# Substitutions in a nanobody against the S23 ribosomal protein

Our target was the S23 ribosomal protein from Bacteroidota, or possibly one domain of it: MVEKTKFKFEKLRIWQDAMNLGEQINLIADDFPKKEAYNLSSQICRAADSVALNISEGSIVQSKPEFRKFLGYSVRSLAEVVTCLYKASNRAYISDKEFEKLYDCCFKLMNMIIAFRNKI

Our starting nanobody, numbered sequentially along its chain, was this: EVQLVESGGGLVQPGGSLTLSCAASGFSIRRFRMAWYRQAPGKKRELVAGIGLLDTTDYMDSVKGRFTISRDNAKNSVYLQMNSLRAEDTAVYYCAARRRSYGGPIEYWGQGTLVTVSS

The two are predicted to dock like this:
């Protein structure tokens, strides 16, 4: 692992935390019943991965208004993740403790993205 | 072949400490919720501590603050640190693995390790 972090988004805490969220969601969603493979599992994984993807895509553009727009897309994706977490909890696919941890991670990440967006 | 092998049990005085280990083989614990159960003579097997896929932990009330469950996915192992041991902690301790958090059976059980807390 030599000469990593050549892209500026790799150093952003919001991107690092979004990447970790995506991995945690993938791990949890892999255990959902097979009937959810093309429903809740697919929806939550796509939404969670989109958070980091939008941050990285926005960071590469040479336009602060465009970067802010992509950070807005990341916030929207987090709302989708939270809604899917409630569905997973309601269907008893995840424990209360797993729900609380992921819910708090989403909330903190959303606030960090909004704060970052306000500073650029 | 899937196995869960507990170790670290033994005789300890009240107030003492033990660390239990559970080594898994034949599957990766990364995708499993892991737990320790115990069974005292003449009693039903009871959940002592659990650790979820995101390292979220849960404990029975009588062991909170004294016991700590942990996992090391790289070593494919689960641990139970037991501090401030009491006579009522005497039991056979079992490592368990389940895939689902709700509604599913324990998929794998270990053979158990005996913990005796006595003067």
């Amino acid at each position: 692992m030599v000469e990593k972090t050549k892209f500026k988004f790799e150093k952003l805490r919001i991107w690092q935390d979004a990447m970790n969220l995506g991995e945690q969601i993938n791990l949890i969603a892999d255990d959902f019943p097979k009937k959810e493979a093309y429903n809740l599992s697919s929806q939550i994984c796509r939404a969670a991965d989109s958070v980091a993807l939008n941050i990285s895509e926005g960071s590469i553009v040479q336009s602060k208004p465009e970067f802010r727009k992509f950070l807005g897309y990341s916030v929207r994706s987090l709302a989708e993740v939270v809604t899917c977490l409630y569905k997973a909890s309601n269907r008893a696919y995840i424990s209360d403790k797993e729900f609380e941890k992921l819910y708090d991670c989403c909330f903190k990440l959303m606030n960090m993205i909004i704060a970052f967006r306000n500073k650029i | 072949e899937v196995q869960l092998v507990e170790s670290g049990g033994g005789l300890v005085q009240p107030g003492g400490s033990l660390t239990l280990s559970c080594a898994a083989s034949g599957f990766s614990i990364r995708r499993f919720r892991m737990a320790w159960y115990r069974q005292a003579p003449g009693k039903k097997r009871e959940l002592v501590a659990g650790i979820g896929l995101l390292d979220t932990t849960d404990y029975m009330d009588s062991v909170k603050g004294r016991f700590t469950i942990s996992r090391d996915n790289a070593k494919n192992s689960v641990y139970l640190q037991m501090n401030s041991l009491r006579a009522e902690d005497t039991a056979v301790y079992y490592c368990a693995a389940r895939r689902r958090s709700y509604g599913g059976p324990i998929e794998y059980w270990g053979q158990g390790t005996l913990v005796t807390v006595s003067s």

The structures and binding effects here were all predicted by a model, so experiments might tell a different story.

## CDR2 against the target's helices

The first mutant combined G52H, L53Y and T56Y in CDR2. Gly52 had grazed the target's Glu98, Leu53 had rested on its Leu27 and Ile28, and Thr56 on its Lys97 and Lys101. Note that predicted binding went down, leaving the starting design as the incumbent, our best so far. No reliable pose emerged, perhaps because the aromatic rings crowded a closely fitted loop.

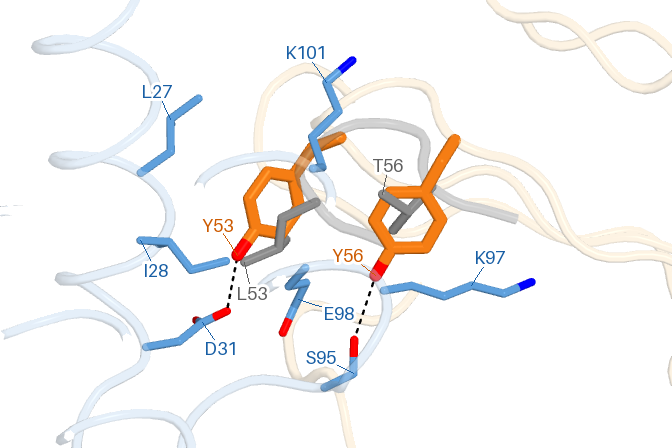
T56Y and L53Y are shown with old side chains in gray, new ones in orange, and target residues, including Leu27, Ile28, Lys97 and Lys101, in blue. Only one of the repeated predictions is pictured each time, with dashes for its possible hydrogen bonds; the text goes by what most predictions agree on, which may be fewer bonds.

Next came L53F and R100I. Leu53 had covered the target's hydrophobic Leu27 and Ile28, while Arg100 in CDR3 had only brushed its Asp31 and Pro33. For binding, the pair was computed to be unfavorable, and we kept the incumbent. The mutant could not be placed with confidence; possibly a flat ring fitted that patch less well than a branched leucine.

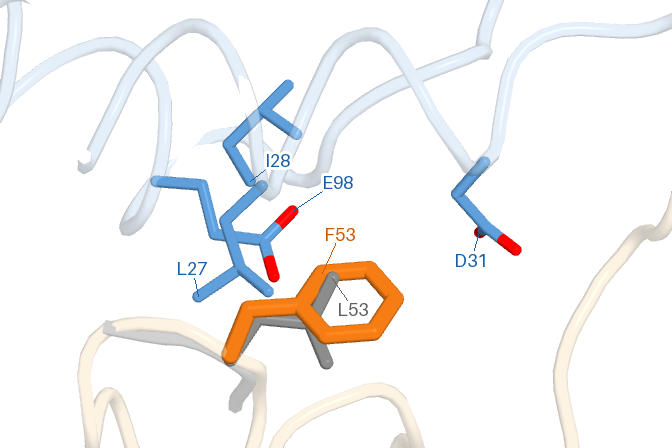
L53F is shown beside target Leu27, Ile28, Asp31 and Glu98.

Now consider L54Y with T57W. Leu54 had nestled among target Gln24, Ile28, Lys101 and Leu102, its backbone hydrogen-bonded to that lysine, and the backbone of Thr57 had bonded to target Lys97. The thing to know is that this pair weakened the predicted interaction and was dropped. The pose was uncertain, so excess bulk was only a guess at the cause.

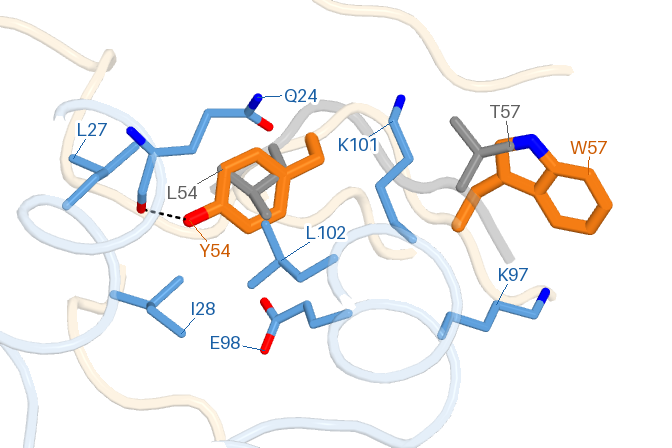
L54Y and T57W appear with target Gln24, Ile28, Lys97, Lys101 and Leu102.

Another mutant joined R30W and L54E to T57W. Arg30 in CDR1 had skimmed target Leu27, Leu54 had filled its niche by target Ile28 and Leu102, and Thr57 had bonded to target Lys97. This yielded a binder expected to grip less firmly than the incumbent, which stayed. No convincing complex formed, and burying a carboxylate among hydrophobic side chains may have contributed.

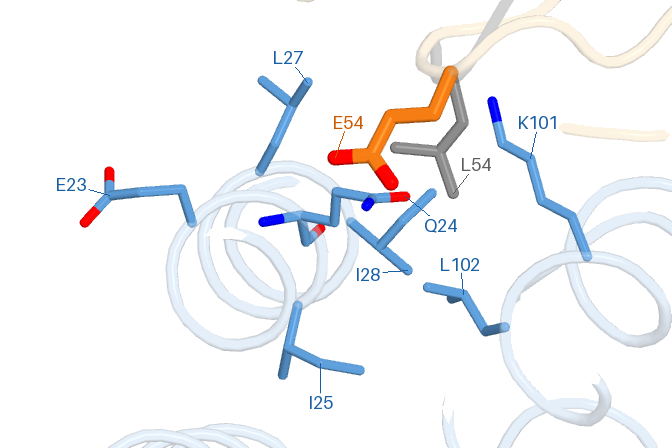
L54E is laid onto the earlier design's pose, near target Gln24, Ile28, Lys101 and Leu102.

## CDR3 and the charged contacts

In CDR3, R100G was paired with Y102R. Arg100 had made glancing contact with target Asp31 and Pro33, and Tyr102 had leaned on target Ala92. These substitutions greatly enhanced predicted affinity, and the mutant became the incumbent.

The backbone of Gly100 now hydrogen-bonded to target Asp31, while Arg102 scarcely reached target Ala92. Elsewhere in the binder, Arg99 gained a hydrogen bond to the backbone of target Asp30 and Leu53 settled against target Asp31, although Thr56 left target Lys101. Glycine allows backbone angles that other residues resist, so it plausibly let the loop fit closer, but neither substitution was tested alone.

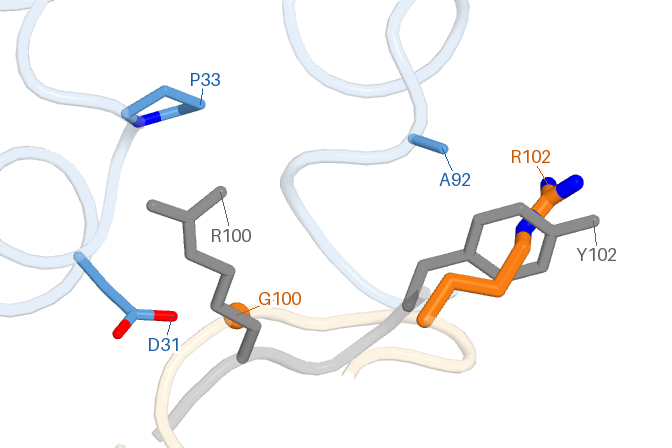
Y102R and R100G are shown with target Asp31, Pro33 and Ala92.

On that background came R33N, G52Y and R99H. Arg33 in CDR1 had formed salt bridges with target Asp31 and Glu98, and Gly52 had just reached the latter. Arg99 had bridged target Asp30 and Asp31. The computed change in binding was a large decrease, and the incumbent stood. There was no trustworthy pose, but removing positive charge opposite an acidic patch was a likely cause.

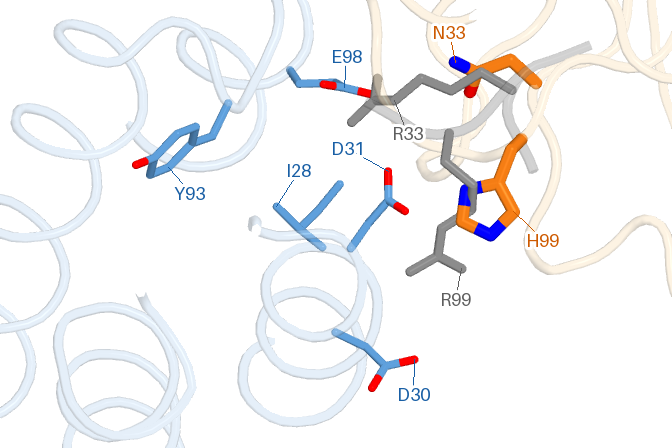
R33N and R99H appear beside target Asp30, Asp31 and Glu98.

Back in CDR2, we had L54M, T56R and D58E. Leu54 had occupied its niche, Thr56 had lain against target Lys97 and Glu98, and Asp58 had made a salt bridge with that lysine. Here, note that predicted binding fell steeply, so none was kept. The placement was unresolved; an arginine near the target's lysines, or a lengthened acid, might have upset the charge pairing.

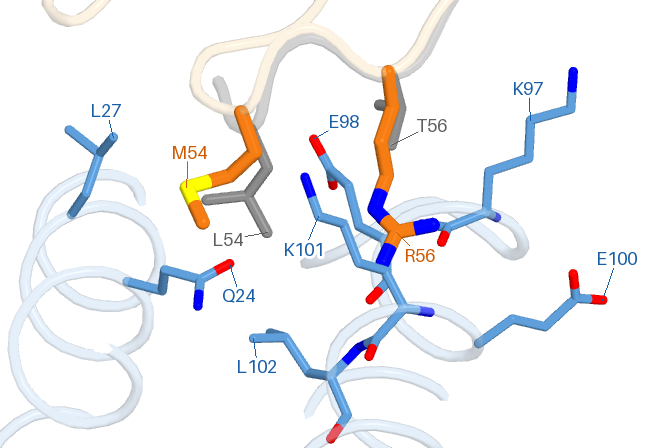
L54M and T56R are overlaid on the earlier design's pose, with target Gln24, Lys97, Glu98 and Lys101.

## Binder position 101 and the neighboring loops

Take S101V with G104D. Ser101 had sat against target Tyr93 and Ile94 and hydrogen-bonded to the backbone of target Ser95, whereas Gly104 had no lasting contact. Toward the target, the pair was modelled as unfavorable and was set aside.

Val101, lacking a hydroxyl, retained only target Ile94. The backbone of Leu53 gained a bond to target Glu98, but Thr56 lost that residue and Arg99 lost its bond to the backbone of target Asp30. Either substitution could have shifted the loop.

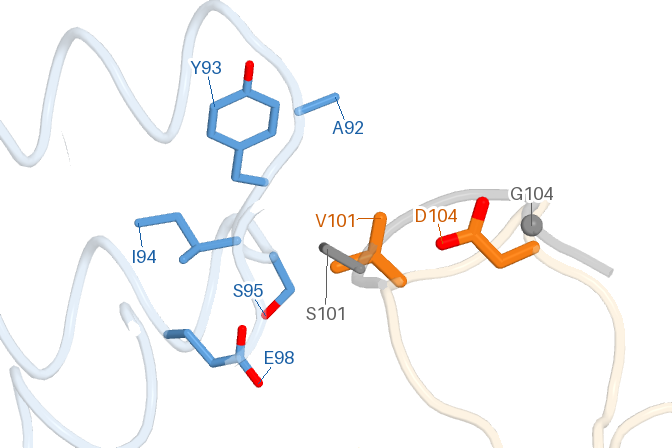
S101V and G104D are shown with target Tyr93, Ile94 and Ser95.

S101V then returned with I29F, again replacing the serine that had bonded to target Ser95. Ile29 in CDR1 had made no persistent contact. What matters here is that the predicted interaction weakened, and the incumbent remained. Val101 lay against target Tyr93, Ile94 and Ser95, but without the hydrogen bond. Arg99 again lost its bond to the backbone of target Asp30, a possible common cause.

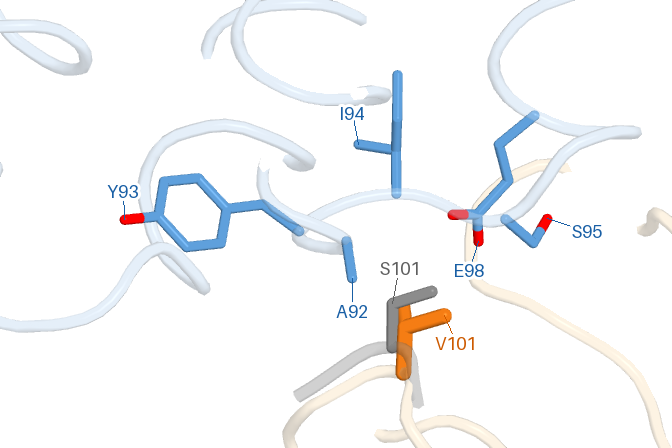
S101V appears beside target Ala92, Tyr93, Ile94 and Ser95.

The next mutant carried R33H, T56Y and S101V. Arg33 had paired with target Asp31 and Glu98, Thr56 had touched target Lys97 and Glu98, and Ser101 had met the target's loop at Tyr93 to Ser95. The result was a binder predicted to hold far less firmly than the incumbent, and it was discarded. No dependable pose was found. Histidine, shorter and mostly neutral, probably could not replace the arginine's salt bridges.

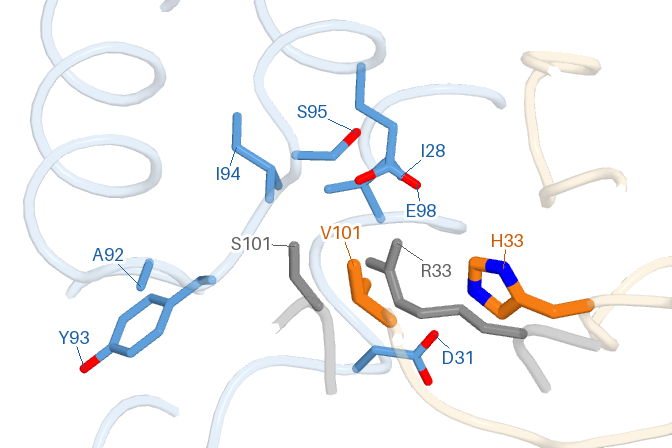
S101V and R33H are drawn with target Asp31, Tyr93, Ile94 and Glu98.

Then came R31G, L53M and D58N. Arg31 had formed a salt bridge with target Asp30, as had Asp58 with target Lys97, and Leu53 had covered target Leu27, Ile28 and Asp31. These substitutions sharply reduced computed affinity and went no further. The geometry was uncertain, though neutralizing the binder's side of those ion pairs was a reasonable explanation.

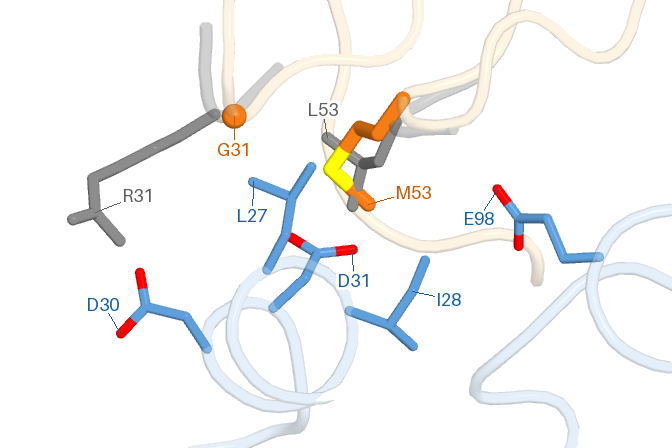
L53M and R31G are shown near target Leu27, Ile28 and Asp30.

G100H and S101H put histidines side by side where Gly100 had bonded to target Asp31 and Ser101 to target Ser95. The predicted effect on binding was a large decrease, so the incumbent held. His100 still hydrogen-bonded to target Asp31, and His101 contacted target Tyr93, Ile94 and Ser95. However, Leu53 lost target Asp31 and Arg99 lost its bond to the backbone of target Asp30, suggesting that the rings fitted at their neighbors' expense.

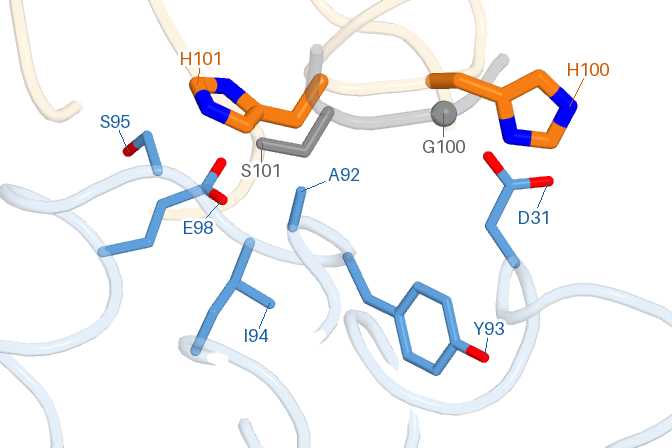
S101H and G100H appear with target Asp31, Tyr93, Ile94 and Ser95.

R33H and R99Y replaced the arginines that, between them, had engaged target Asp30, Asp31 and Glu98. Note that modelled binding went far down, and neither was retained. No credible pose remained. With nothing else changed, this was our clearest hint that the acidic patch favored a long, positive side chain at one or both positions.

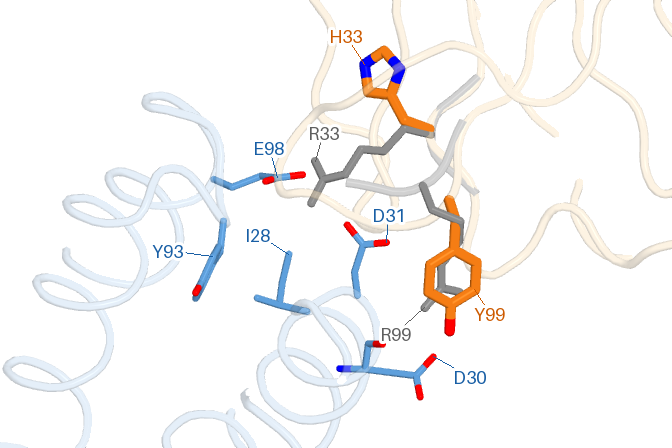
R99Y and R33H are laid onto the earlier design's pose, beside target Asp30, Asp31 and Glu98.

Now take R30D, L54K and R99N. Arg30 had lightly touched target Leu27, Leu54 had sat by target Ile28, Lys101 and Leu102, and Arg99 had bridged target Asp30 and Asp31. For binding, the set was predicted to be strongly unfavorable, leaving the incumbent in place. Without a reliable structure, we could only suspect the lost salt bridges or the new charge in a largely hydrophobic niche.

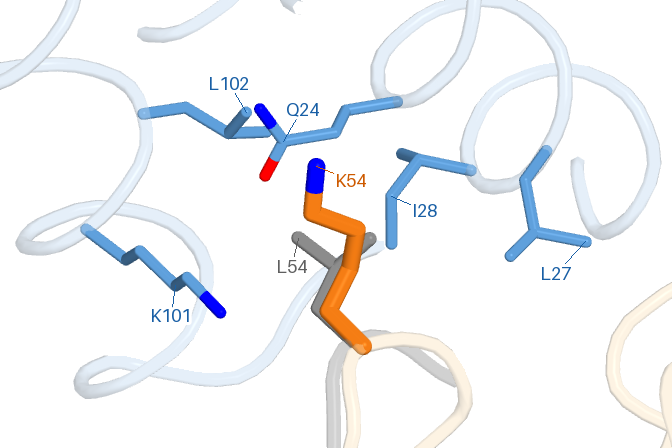
L54K is superimposed on the earlier design's pose, among target Gln24, Ile28, Lys101 and Leu102.

## The CDR3 flank and the surrounding contacts

Another mutant combined S101V, P105G and I106E. Ser101 had contacted target Tyr93 and Ile94 and bonded to target Ser95, while Pro105 and Ile106 had no steady partner on the target. The thing to know is that this combination strengthened the predicted interaction and became the incumbent.

Val101 rested on target Tyr93 and Ile94, and Gly105 and Glu106 made no stable contact. The backbone of Leu53 gained a bond to target Glu98, and Arg99 pressed against target Asp30 while keeping its hydrogen bond there. Since valine had also appeared in losing mutants, the substitutions at 105 and 106 may have helped indirectly through loop shape; the contacts did not settle it.

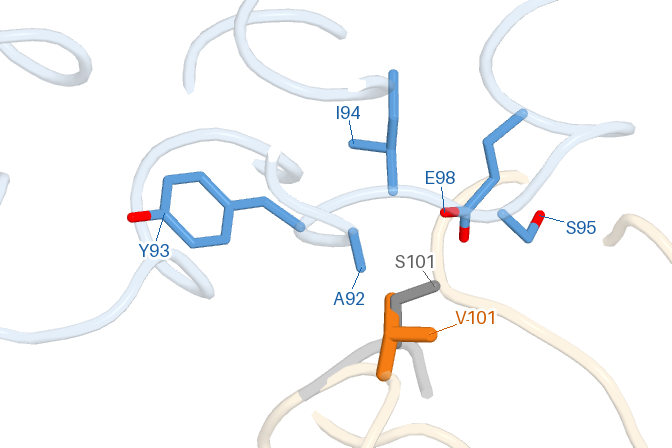
S101V is shown with target Tyr93, Ile94, Ser95 and Glu98.

From there came R31S and V101A. Arg31 had lain on target Leu27 and formed a salt bridge with target Asp30, and Val101 had covered target Tyr93 and Ile94. This yielded a binder expected to grip less firmly than the incumbent, which we kept.

Ser31 hardly reached target Leu27. Ala101 kept target Tyr93 and bonded through its backbone to target Asp31, while Thr56 picked up target Lys101 and Arg102 picked up target Tyr93. But Arg99 lost its salt bridge to target Asp31, along with its packing and backbone bond at target Asp30. The missing ion pairs apparently outweighed the gains.

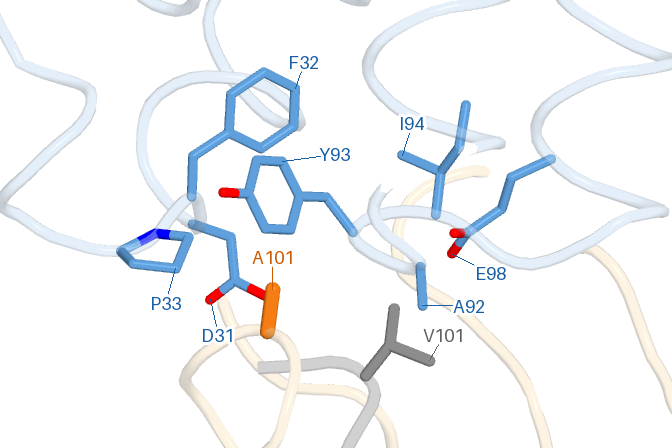
V101A appears beside target Asp31, Tyr93 and Ile94.

Next were R30Q, R31Q and L54H. Arg30 had grazed target Leu27, Arg31 had paired with target Asp30, and Leu54 had filled a niche that now included target Glu98. The substitutions greatly reduced predicted affinity and were dropped. The complex could not be modelled confidently; a lost salt bridge and a polar ring in the niche were both plausible causes.

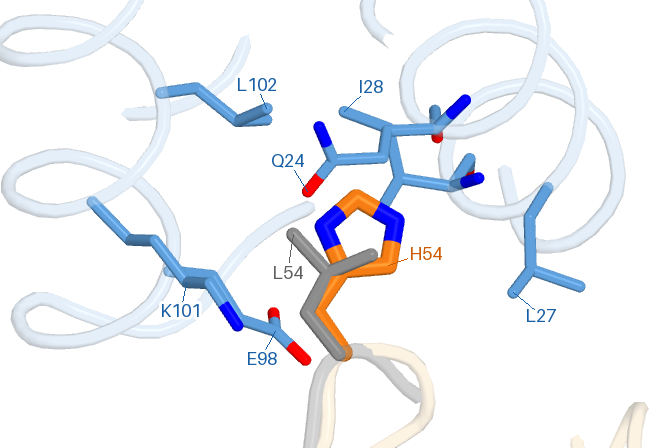
L54H is placed on the earlier design's pose, with target Gln24, Ile28, Glu98, Lys101 and Leu102.

Consider T56I, T57S and G100L. Thr56 had touched target Lys97 and Glu98, and the backbones of Thr57 and Gly100 had bonded to target Lys97 and Asp31, respectively. The computed change in binding was a steep decrease, and the incumbent stayed.

Ile56 added target Lys101 and Arg30 settled on target Leu27, but Ser57 and Leu100 lost those backbone bonds. Leu53 also lost its bond to target Glu98, Arg99 its packing on target Asp30, and Val101 its contact with target Tyr93. This fitted a preference for glycine at 100, without isolating it.

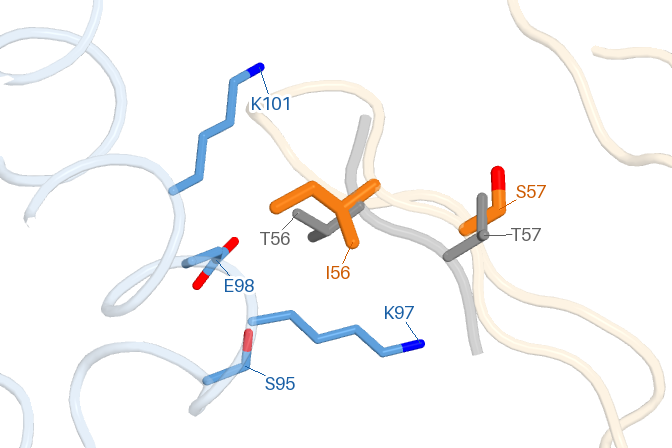
T56I and T57S are shown near target Lys97, Glu98 and Lys101.

Then we had L53H, R99Y and V101I. Leu53 had engaged target Leu27, Ile28, Asp31 and Glu98, Arg99 had held target Asp30 and Asp31, and Val101 had met target Tyr93 and Ile94. Note that predicted binding dropped sharply, so the incumbent was unchanged. No clear pose emerged, though every mutant lacking Arg99 had fared badly, making its loss a likely contributor.

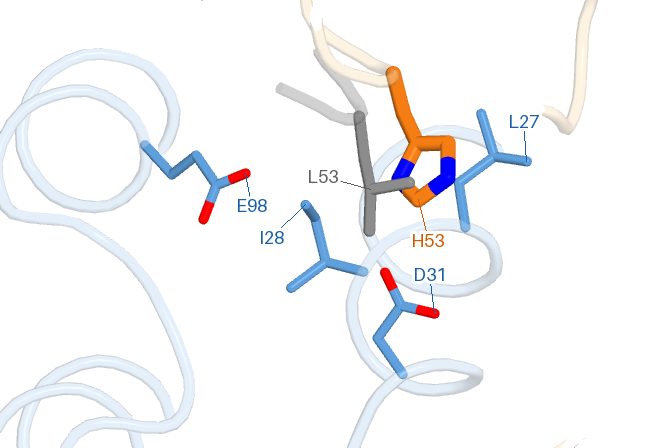
L53H appears with target Leu27, Ile28, Asp31 and Glu98.

## The whole interface

The best design carried R100G, S101V, Y102R, P105G and I106E, and was predicted to bind far better than the start, in a confidently modelled pose: EVQLVESGGGLVQPGGSLTLSCAASGFSIRRFRMAWYRQAPGKKRELVAGIGLLDTTDYMDSVKGRFTISRDNAKNSVYLQMNSLRAEDTAVYYCAARRGVRGGGEEYWGQGTLVTVSS

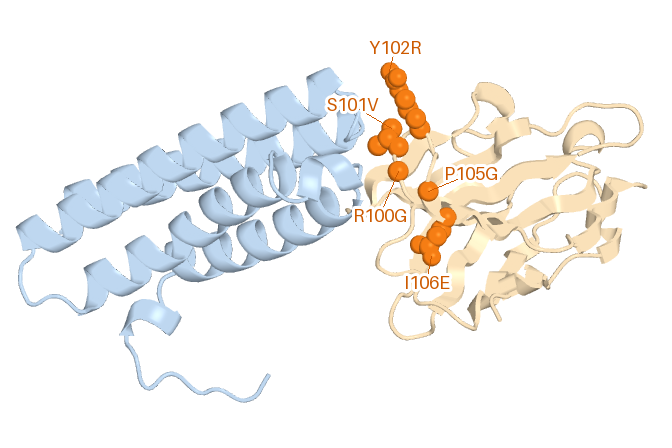
The final complex is shown with the target in pale blue, the binder in pale orange, and side chains that differ from the start as orange spheres.

So what did this target want? The predictions favored arginines at binder positions 31, 33 and 99, facing the target's acidic Asp30, Asp31 and Glu98. They favored leucines at 53 and 54 on the hydrophobic surface around target Leu27, Ile28 and Leu102, with the binder's compact Thr56, Thr57 and negative Asp58 beside target Lys97. In CDR3, they favored glycine at 100, its backbone bonded to target Asp31, and a small residue at 101 against target Tyr93 and Ile94. Valine came out ahead there only alongside the binder's Gly105 and Glu106.

The predictions disfavored removing the salt bridges, putting rings into CDR2, placing charge at 54, and restoring bulk at 100. Because every mutant carried several substitutions, each of these preferences remained an inference from combinations.